Side-chain replacements in a minibinder against TraW

The target was the type-F conjugative transfer system protein TraW from Enterobacteriaceae, represented by this sequence: MPGIGRTEKYGSRLFDPSVRLAADIRDNEGRVFARQGEVMNPLQYVPFNQTLYFINGDDPAQVARMKRQTPPILESKIILVQGSIPEMQKSLDSRVYFDQNGVLCQRLGIDQVPARVSAVPGDRFLKVEFIPAEEGRK

The starting minibinder had this sequence: MYTVEDVKEMFENGAFERTGEGIPSDSLEEILEEERKKAKGESEKEYQEIADSIIKAPKNFKQAMAKAWKELV

All structures and outcomes described here were predicted by computer, and none was checked by experiment.

Candidate 1. The starting design served as the template, the best design so far, and received the replacements Tyr2 to Phe and Leu72 to Tyr. Tyr2 had rested against target Ile25 and Phe33, while the backbone of Leu72 had hydrogen-bonded to target Arg107. Were the binder to take on both, the predicted result would be a loss of binding. No reliable bound arrangement emerged, so the loss could not be traced to either position, and the pair was dropped.

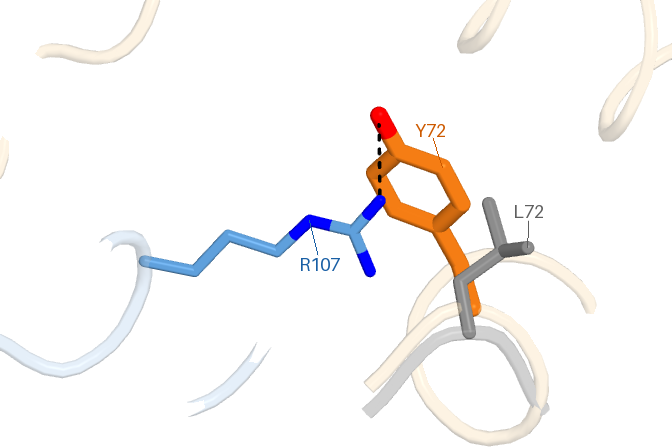
Binder Leu72 to Tyr is shown near target Arg107, with the old side chain gray, the new one orange and the target blue. Only one of the repeated predictions is pictured each time, with dashes for its possible hydrogen bonds; the text goes by what most predictions agree on, which may be fewer bonds.

Candidate 2. Lys56 to Glu and Lys62 to Leu both altered the binder's third helix. Lys56 had touched target Glu38, and Lys62 had formed a salt bridge with that glutamate while lying against target Met40 and Tyr45. The pair left the binder's modelled hold looser than the template's. The new contacts were uncertain, but leaving Glu38 without a positive partner was a plausible cost. The template stayed.

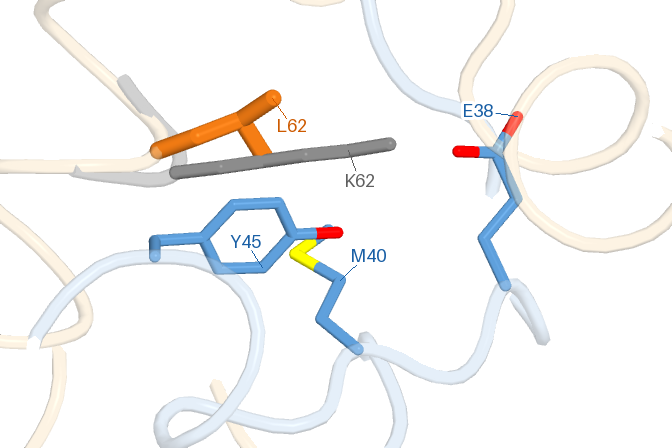
Binder Lys62 to Leu is shown with target Glu38, Met40 and Tyr45.

Candidate 3. Pro24 to Trp changed a binder loop residue with no lasting target contact, and Ala66 to Val changed a third-helix residue nestled against target Pro42, Tyr45 and Val46. With these in place, predicted binding was much weaker than for the template, which was kept. The binder could not be placed with confidence. Valine is wider than alanine and less suited to helices, so it may have crowded a close fit.

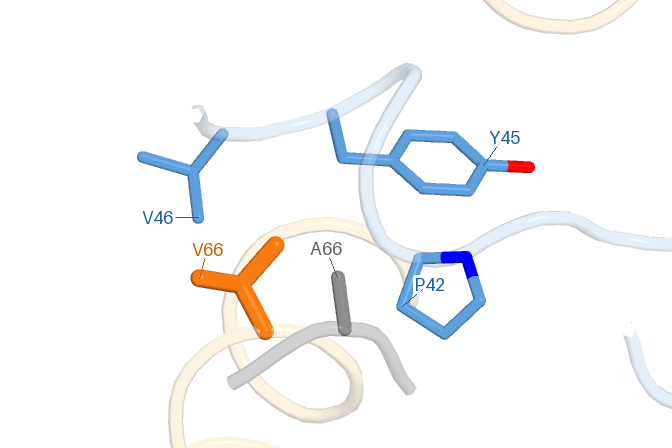
Binder Ala66 to Val is shown with target Pro42, Tyr45 and Val46.

Candidate 4. Thr19 to Asn was paired with Phe61 to Trp. The loop residue Thr19 had touched target Ser18, Val19 and Val39, and Phe61, on the third helix, had met target Ile25, Phe33 and Met40. Were the binder to adopt them, a large loss of binding would be expected, so neither was kept. Although no dependable complex was obtained, asparagine lacks threonine's methyl group for nonpolar contact, and tryptophan may have been too large for the space around position 61.

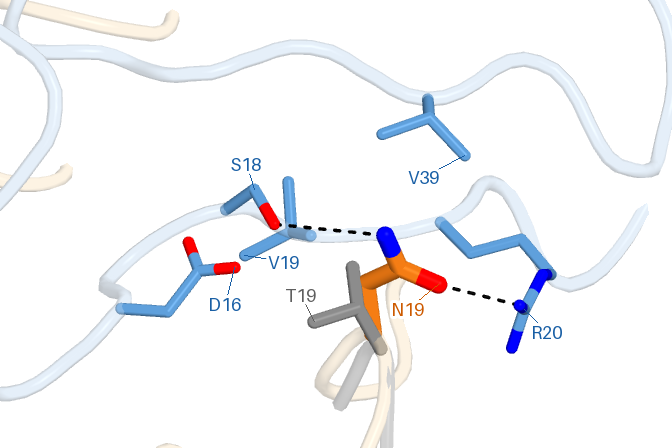
Binder Thr19 to Asn is shown with target residues including Ser18, Val19 and Val39.

Candidate 5. The binder received Ala15 to Val and Met65 to Phe. Ala15, in a loop, had shared a backbone hydrogen bond with target Ala22, while Met65, on the third helix, had lain against target Met40, Pro42 and Tyr45. The replacements left the computed hold looser than the template's and were discarded. The bound geometry was unresolved, but a rigid ring may have followed this surface less well than flexible methionine.

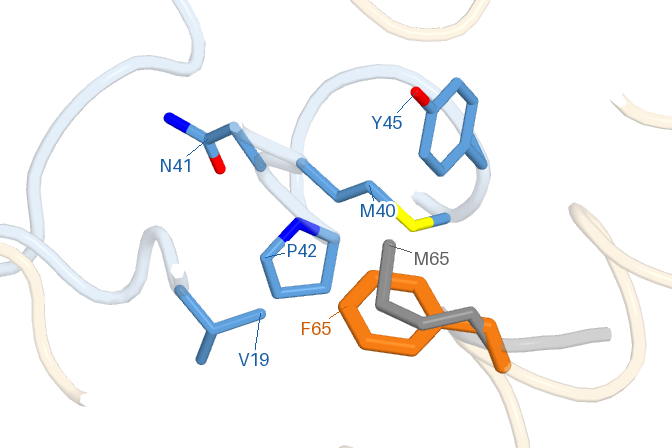
Binder Met65 to Phe is shown with target residues including Met40, Pro42 and Tyr45.

Candidate 6. Phe16 to Leu came with Val73 to Tyr. Phe16, on the binder's strand, had contacted target Val19, Leu21 and Met40, whereas the terminal Val73 had only grazed target residues such as Phe48, Leu104 and Leu108. With both in place, modelled binding was weaker than for the template, which remained. No trustworthy contacts emerged. Leucine may have covered less of the hydrophobic patch, or tyrosine may have fitted poorly at the chain's end.

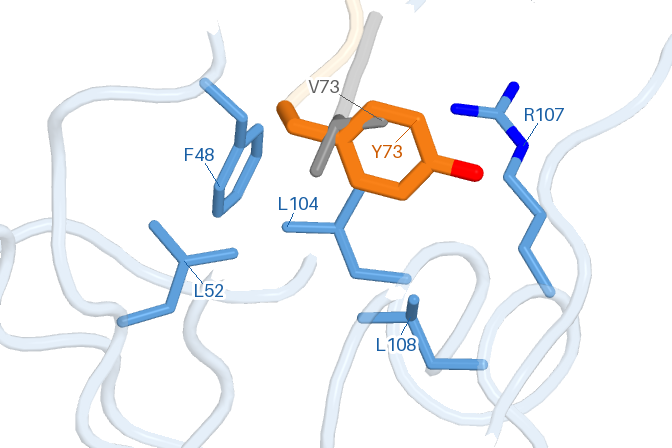
Binder Val73 to Tyr is shown with target Phe48, Leu52, Leu104, Arg107 and Leu108.

Candidate 7. The replacements were Gly14 to Leu, at a loop position that had brushed target Ala22, and Lys67 to Ile, at a third-helix position that had leaned on target Val46. Were the binder to carry both, the predicted result would be a large loss of binding, and they were set aside. Placement on the target was uncertain. Glycine permits backbone angles that leucine disfavors, so the loop leading into the strand may have been strained.

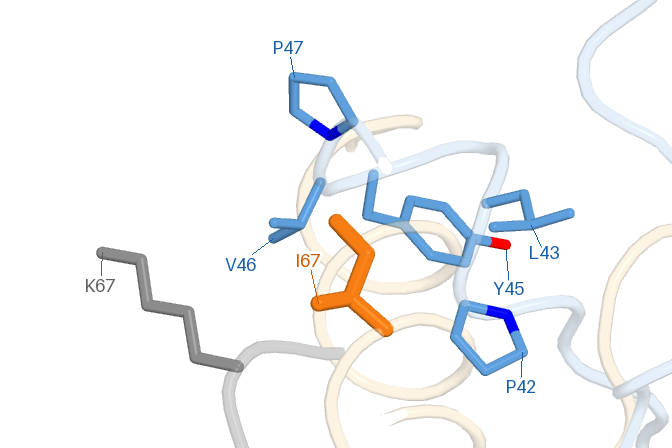
Binder Lys67 to Ile is overlaid on the template's pose near target Tyr45, Val46 and Pro47.

Candidate 8. Met10 to Ile was combined with Ser25 to Glu. Met10, on the binder's first helix, had touched target Ile25, while the binder's loop residue Ser25 had no steady partner. The pair left the predicted hold much looser than the template's and was not retained. No convincing complex was found, and the earlier contacts did not explain so large a loss.

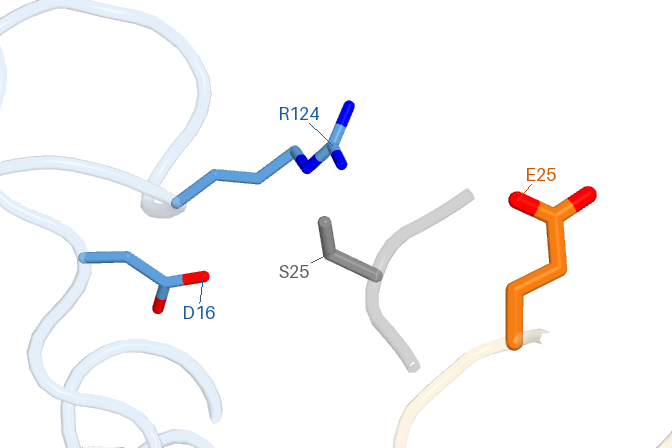
Binder Ser25 to Glu is overlaid on the template's pose near target Asp16 and Arg124.

Candidate 9. Met65 to Phe returned alongside Leu72 to Trp. The binder's methionine had met target Met40, Pro42 and Tyr45, and its leucine had bonded through the backbone to target Arg107. With these rings in place, computed binding was weaker than for the template, which again stood. The new contacts were unclear. Both positions had also received aromatic residues in earlier losses, hinting that extra bulk was unhelpful, though neither change was tested alone.

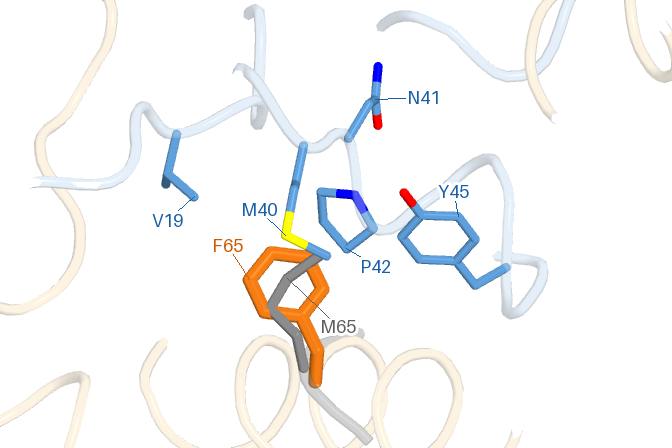
Binder Met65 to Phe is shown with target Val19, Met40, Asn41, Pro42 and Tyr45.

Candidate 10. Tyr2 to Val removed a ring that had touched target Ile25 and Phe33, and Lys62 to Val removed the salt-bridge partner of target Glu38. Were the binder to accept both, a large loss of binding would be expected, so the template was unchanged. No firm bound position emerged. Valine may have been too short to reach the target from either site, and it offered Glu38 no charge.

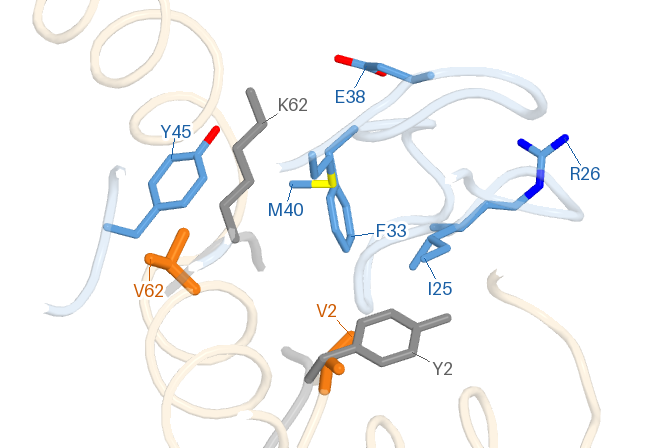
Binder Tyr2 to Val and Lys62 to Val are shown with target residues including Ile25, Phe33, Glu38 and Tyr45.

Candidate 11. The binder took Phe16 to Trp and Pro24 to Phe. Phe16 had sat against target Val19, Leu21 and Met40, while Pro24 had made no persistent contact. The replacements left the modelled hold much looser than the template's and were dropped. The complex was poorly defined, but tryptophan may have overfilled the site, and losing proline may have relaxed a useful loop shape.

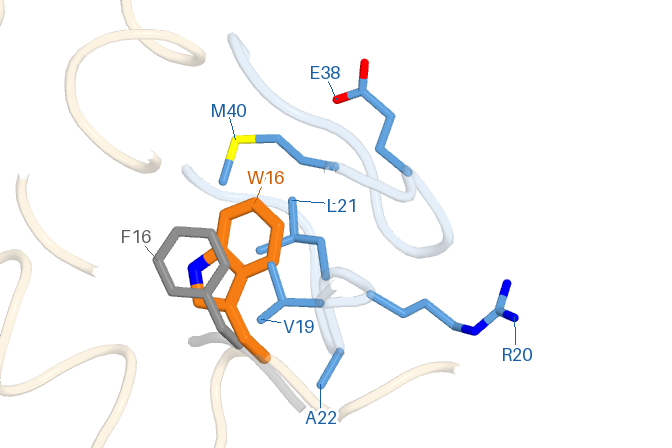
Binder Phe16 to Trp is shown with target residues including Val19, Leu21 and Met40.

Candidate 12. Lys56 to Glu was tried with Met65 to Gln. The binder's lysine had touched target Glu38, and its methionine had covered target Met40, Pro42 and Tyr45. With both in place, predicted binding was much weaker than for the template, and neither went forward. No new contacts could be assigned. Glutamine is about as long as methionine, but its polar amide probably suited this largely nonpolar surface poorly.

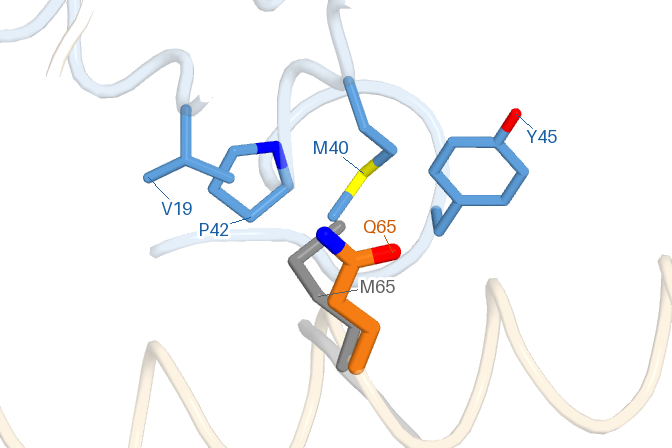
Binder Met65 to Gln is shown with target Val19, Met40, Pro42 and Tyr45.

Candidate 13. Met10 to Arg and Phe16 to Ser altered residues that had touched, respectively, target Ile25 and the target patch of Val19, Leu21 and Met40. Were the binder to take them on, the computed result would be a large loss of binding, so the template was retained. The binder found no dependable position. A charged side chain and a small polar one probably buried these hydrophobic surfaces less effectively.

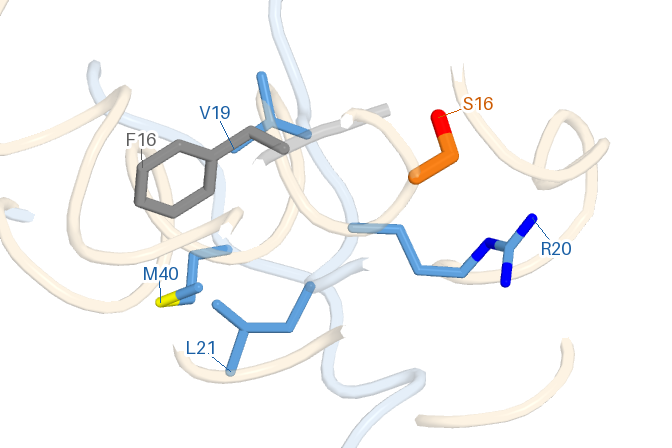
Binder Phe16 to Ser is overlaid on the template's pose near target Val19, Arg20, Leu21 and Met40.

Candidate 14. Glu21 to Pro affected a binder loop residue without steady contacts, and Phe61 to Ile affected the ring lying against target Ile25, Phe33 and Met40. The pair left the expected hold much looser than the template's and was rejected. The interface remained uncertain. Isoleucine, though hydrophobic, may have lacked the ring's reach and flat face, while proline may have constrained the loop unfavorably.

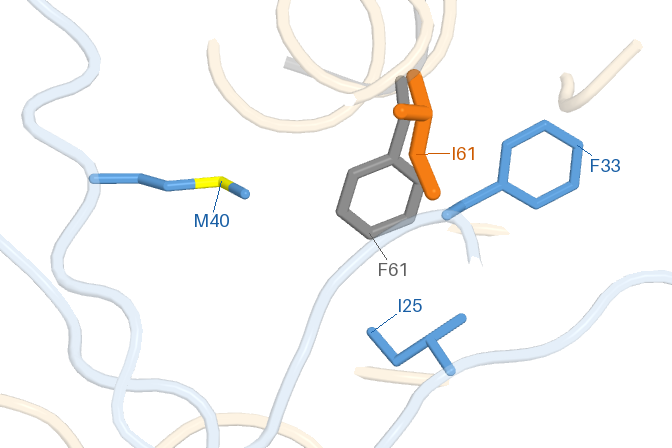
Binder Phe61 to Ile is shown with target Ile25, Phe33 and Met40.

Candidate 15. Phe16 to Val shrank the binder side chain facing target Val19, Leu21 and Met40, while Ala66 to Leu enlarged the one facing target Pro42, Tyr45 and Val46. With these in place, modelled binding was much weaker than for the template, which stayed. No reliable structure resulted, but a gap at position 16 or crowding at 66 would agree with the other replacements there.

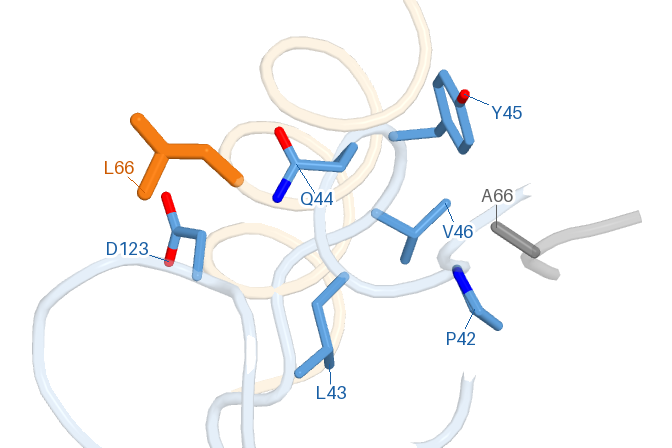
Binder Ala66 to Leu is overlaid on the template's pose near target Pro42, Tyr45 and Val46.

Candidate 16. Met10 to Tyr accompanied Pro24 to Arg. Met10 had rested on target Ile25, and Pro24 had lacked a regular partner. Were the binder to adopt the pair, the predicted result would be a loss of binding, so it was not kept. The new contacts were too uncertain to explain this. Every replacement of Pro24 had accompanied a loss, perhaps reflecting loop shape, but always alongside another change.

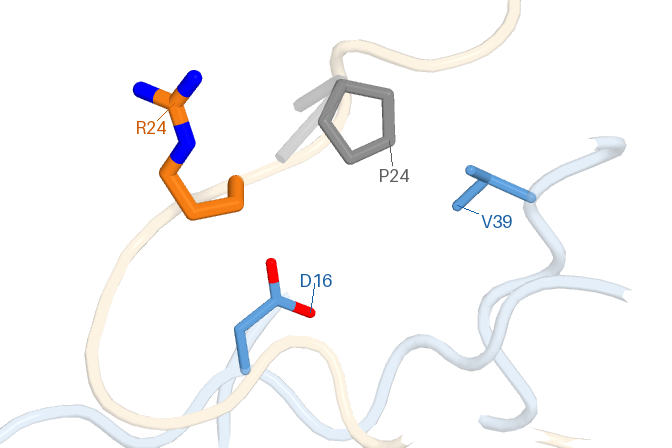
Binder Pro24 to Arg is overlaid on the template's pose near target Asp16 and Val39.

Candidate 17. Tyr2 to Phe was paired with Ile23 to Asn. The binder's Tyr2 had lain against target Ile25 and Phe33, while its loop residue Ile23 had no lasting contact. The pair left the predicted hold tighter than the template's, and this candidate became the new template. Phe2 kept the same partners, suggesting that the hydroxyl was dispensable, and Asn23 only grazed target Val39 and Arg124. The binder shifted, so that its Ser25 hydrogen-bonded to the backbone of target Val39 and its Asp26 approached the like-charged target Glu38. Binder Met10, Ile55 and Lys56 lost touch with target Ile25, Arg35 and Glu38, respectively. The loop's new bonding may have outweighed these costs, although neither replacement could be credited alone.

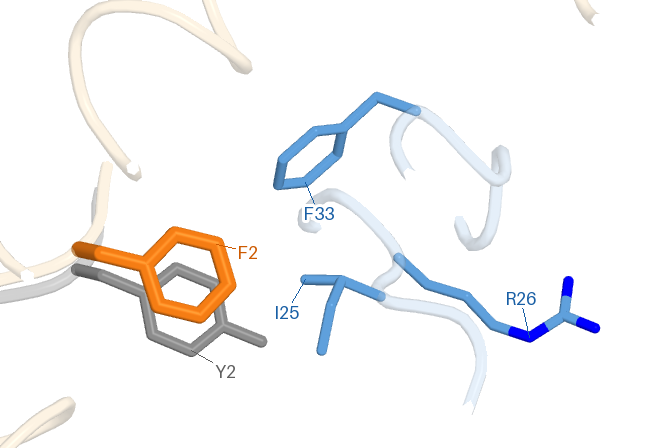
Binder Tyr2 to Phe is shown with target Ile25, Arg26 and Phe33.

Candidate 18. Lys56 to Glu and Pro58 to Arg were made in the new template's third helix, where Lys56 had no steady target contact and Pro58 touched target Phe33. With both in place, predicted binding was much stronger than for the template, and both were kept. Glu56 made no lasting contact. Arg58 lay against target Phe33, hydrogen-bonded to its backbone and formed a salt bridge with target Glu38, which binder Lys62 relinquished. Elsewhere, binder Arg18 met target Phe15, and binder Glu35 formed a salt bridge with target Arg31. Arginine's long nonpolar stem and charged tip probably suited this junction of aromatic and acidic residues, although its effect was not separated from that of Glu56.

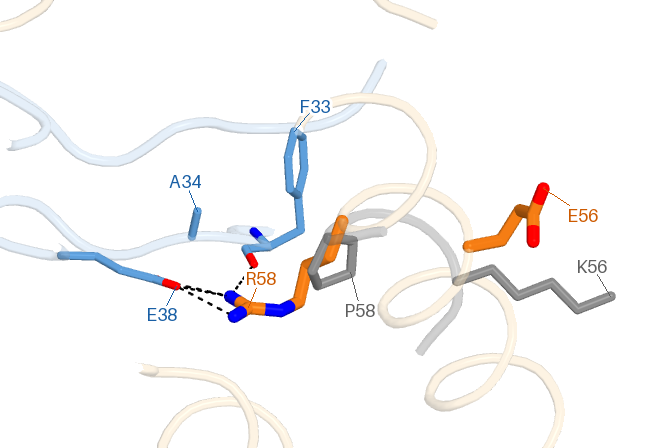
Binder Pro58 to Arg and Lys56 to Glu are shown with target Phe33, Ala34 and Glu38.

The best design overall was candidate 18, carrying Tyr2 to Phe, Ile23 to Asn, Lys56 to Glu and Pro58 to Arg. Its interface was modelled with confidence, and its predicted binding was far stronger than the starting design's. Its sequence was: MFTVEDVKEMFENGAFERTGEGNPSDSLEEILEEERKKAKGESEKEYQEIADSIIEARKNFKQAMAKAWKELV

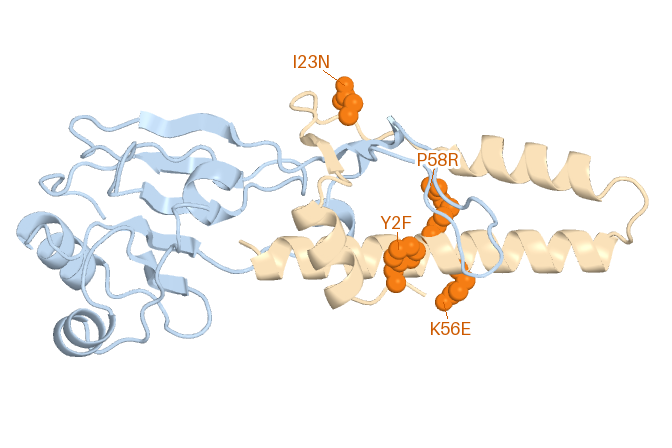
The final complex is shown with the target pale blue, the binder pale orange and the side chains that differ from the start as orange spheres.

Against TraW, the predictions favored closely fitted hydrophobic side chains. These were phenylalanines at binder position 2 against target Ile25 and Phe33, at 16 against target Val19 and Leu21, and at 61 against target Leu21, Ile25, Phe33 and Met40. The binder's flexible Met65 and small Ala66 fitted target Pro42 and Tyr45, while its Trp69, never varied, covered target Pro17, Pro42, Leu43, Phe48 and Leu126.

Around this core, the predictions favored hydrogen bonds from binder Ala15, Glu17 and Ser25 to the target backbone, and a positive partner for target Glu38, supplied in the best design by Arg58. Acidic Glu34 and Glu35 on the binder's second helix paired with target Arg35 and Arg31. Because replacements always came in pairs, the warnings remained inferences: the predictions disfavored resizing binder Phe16 or Phe61, enlarging Ala66, making Met65 polar or aromatic, removing the ring at position 2, adding one at 72, or exchanging Lys62 for a shorter nonpolar residue.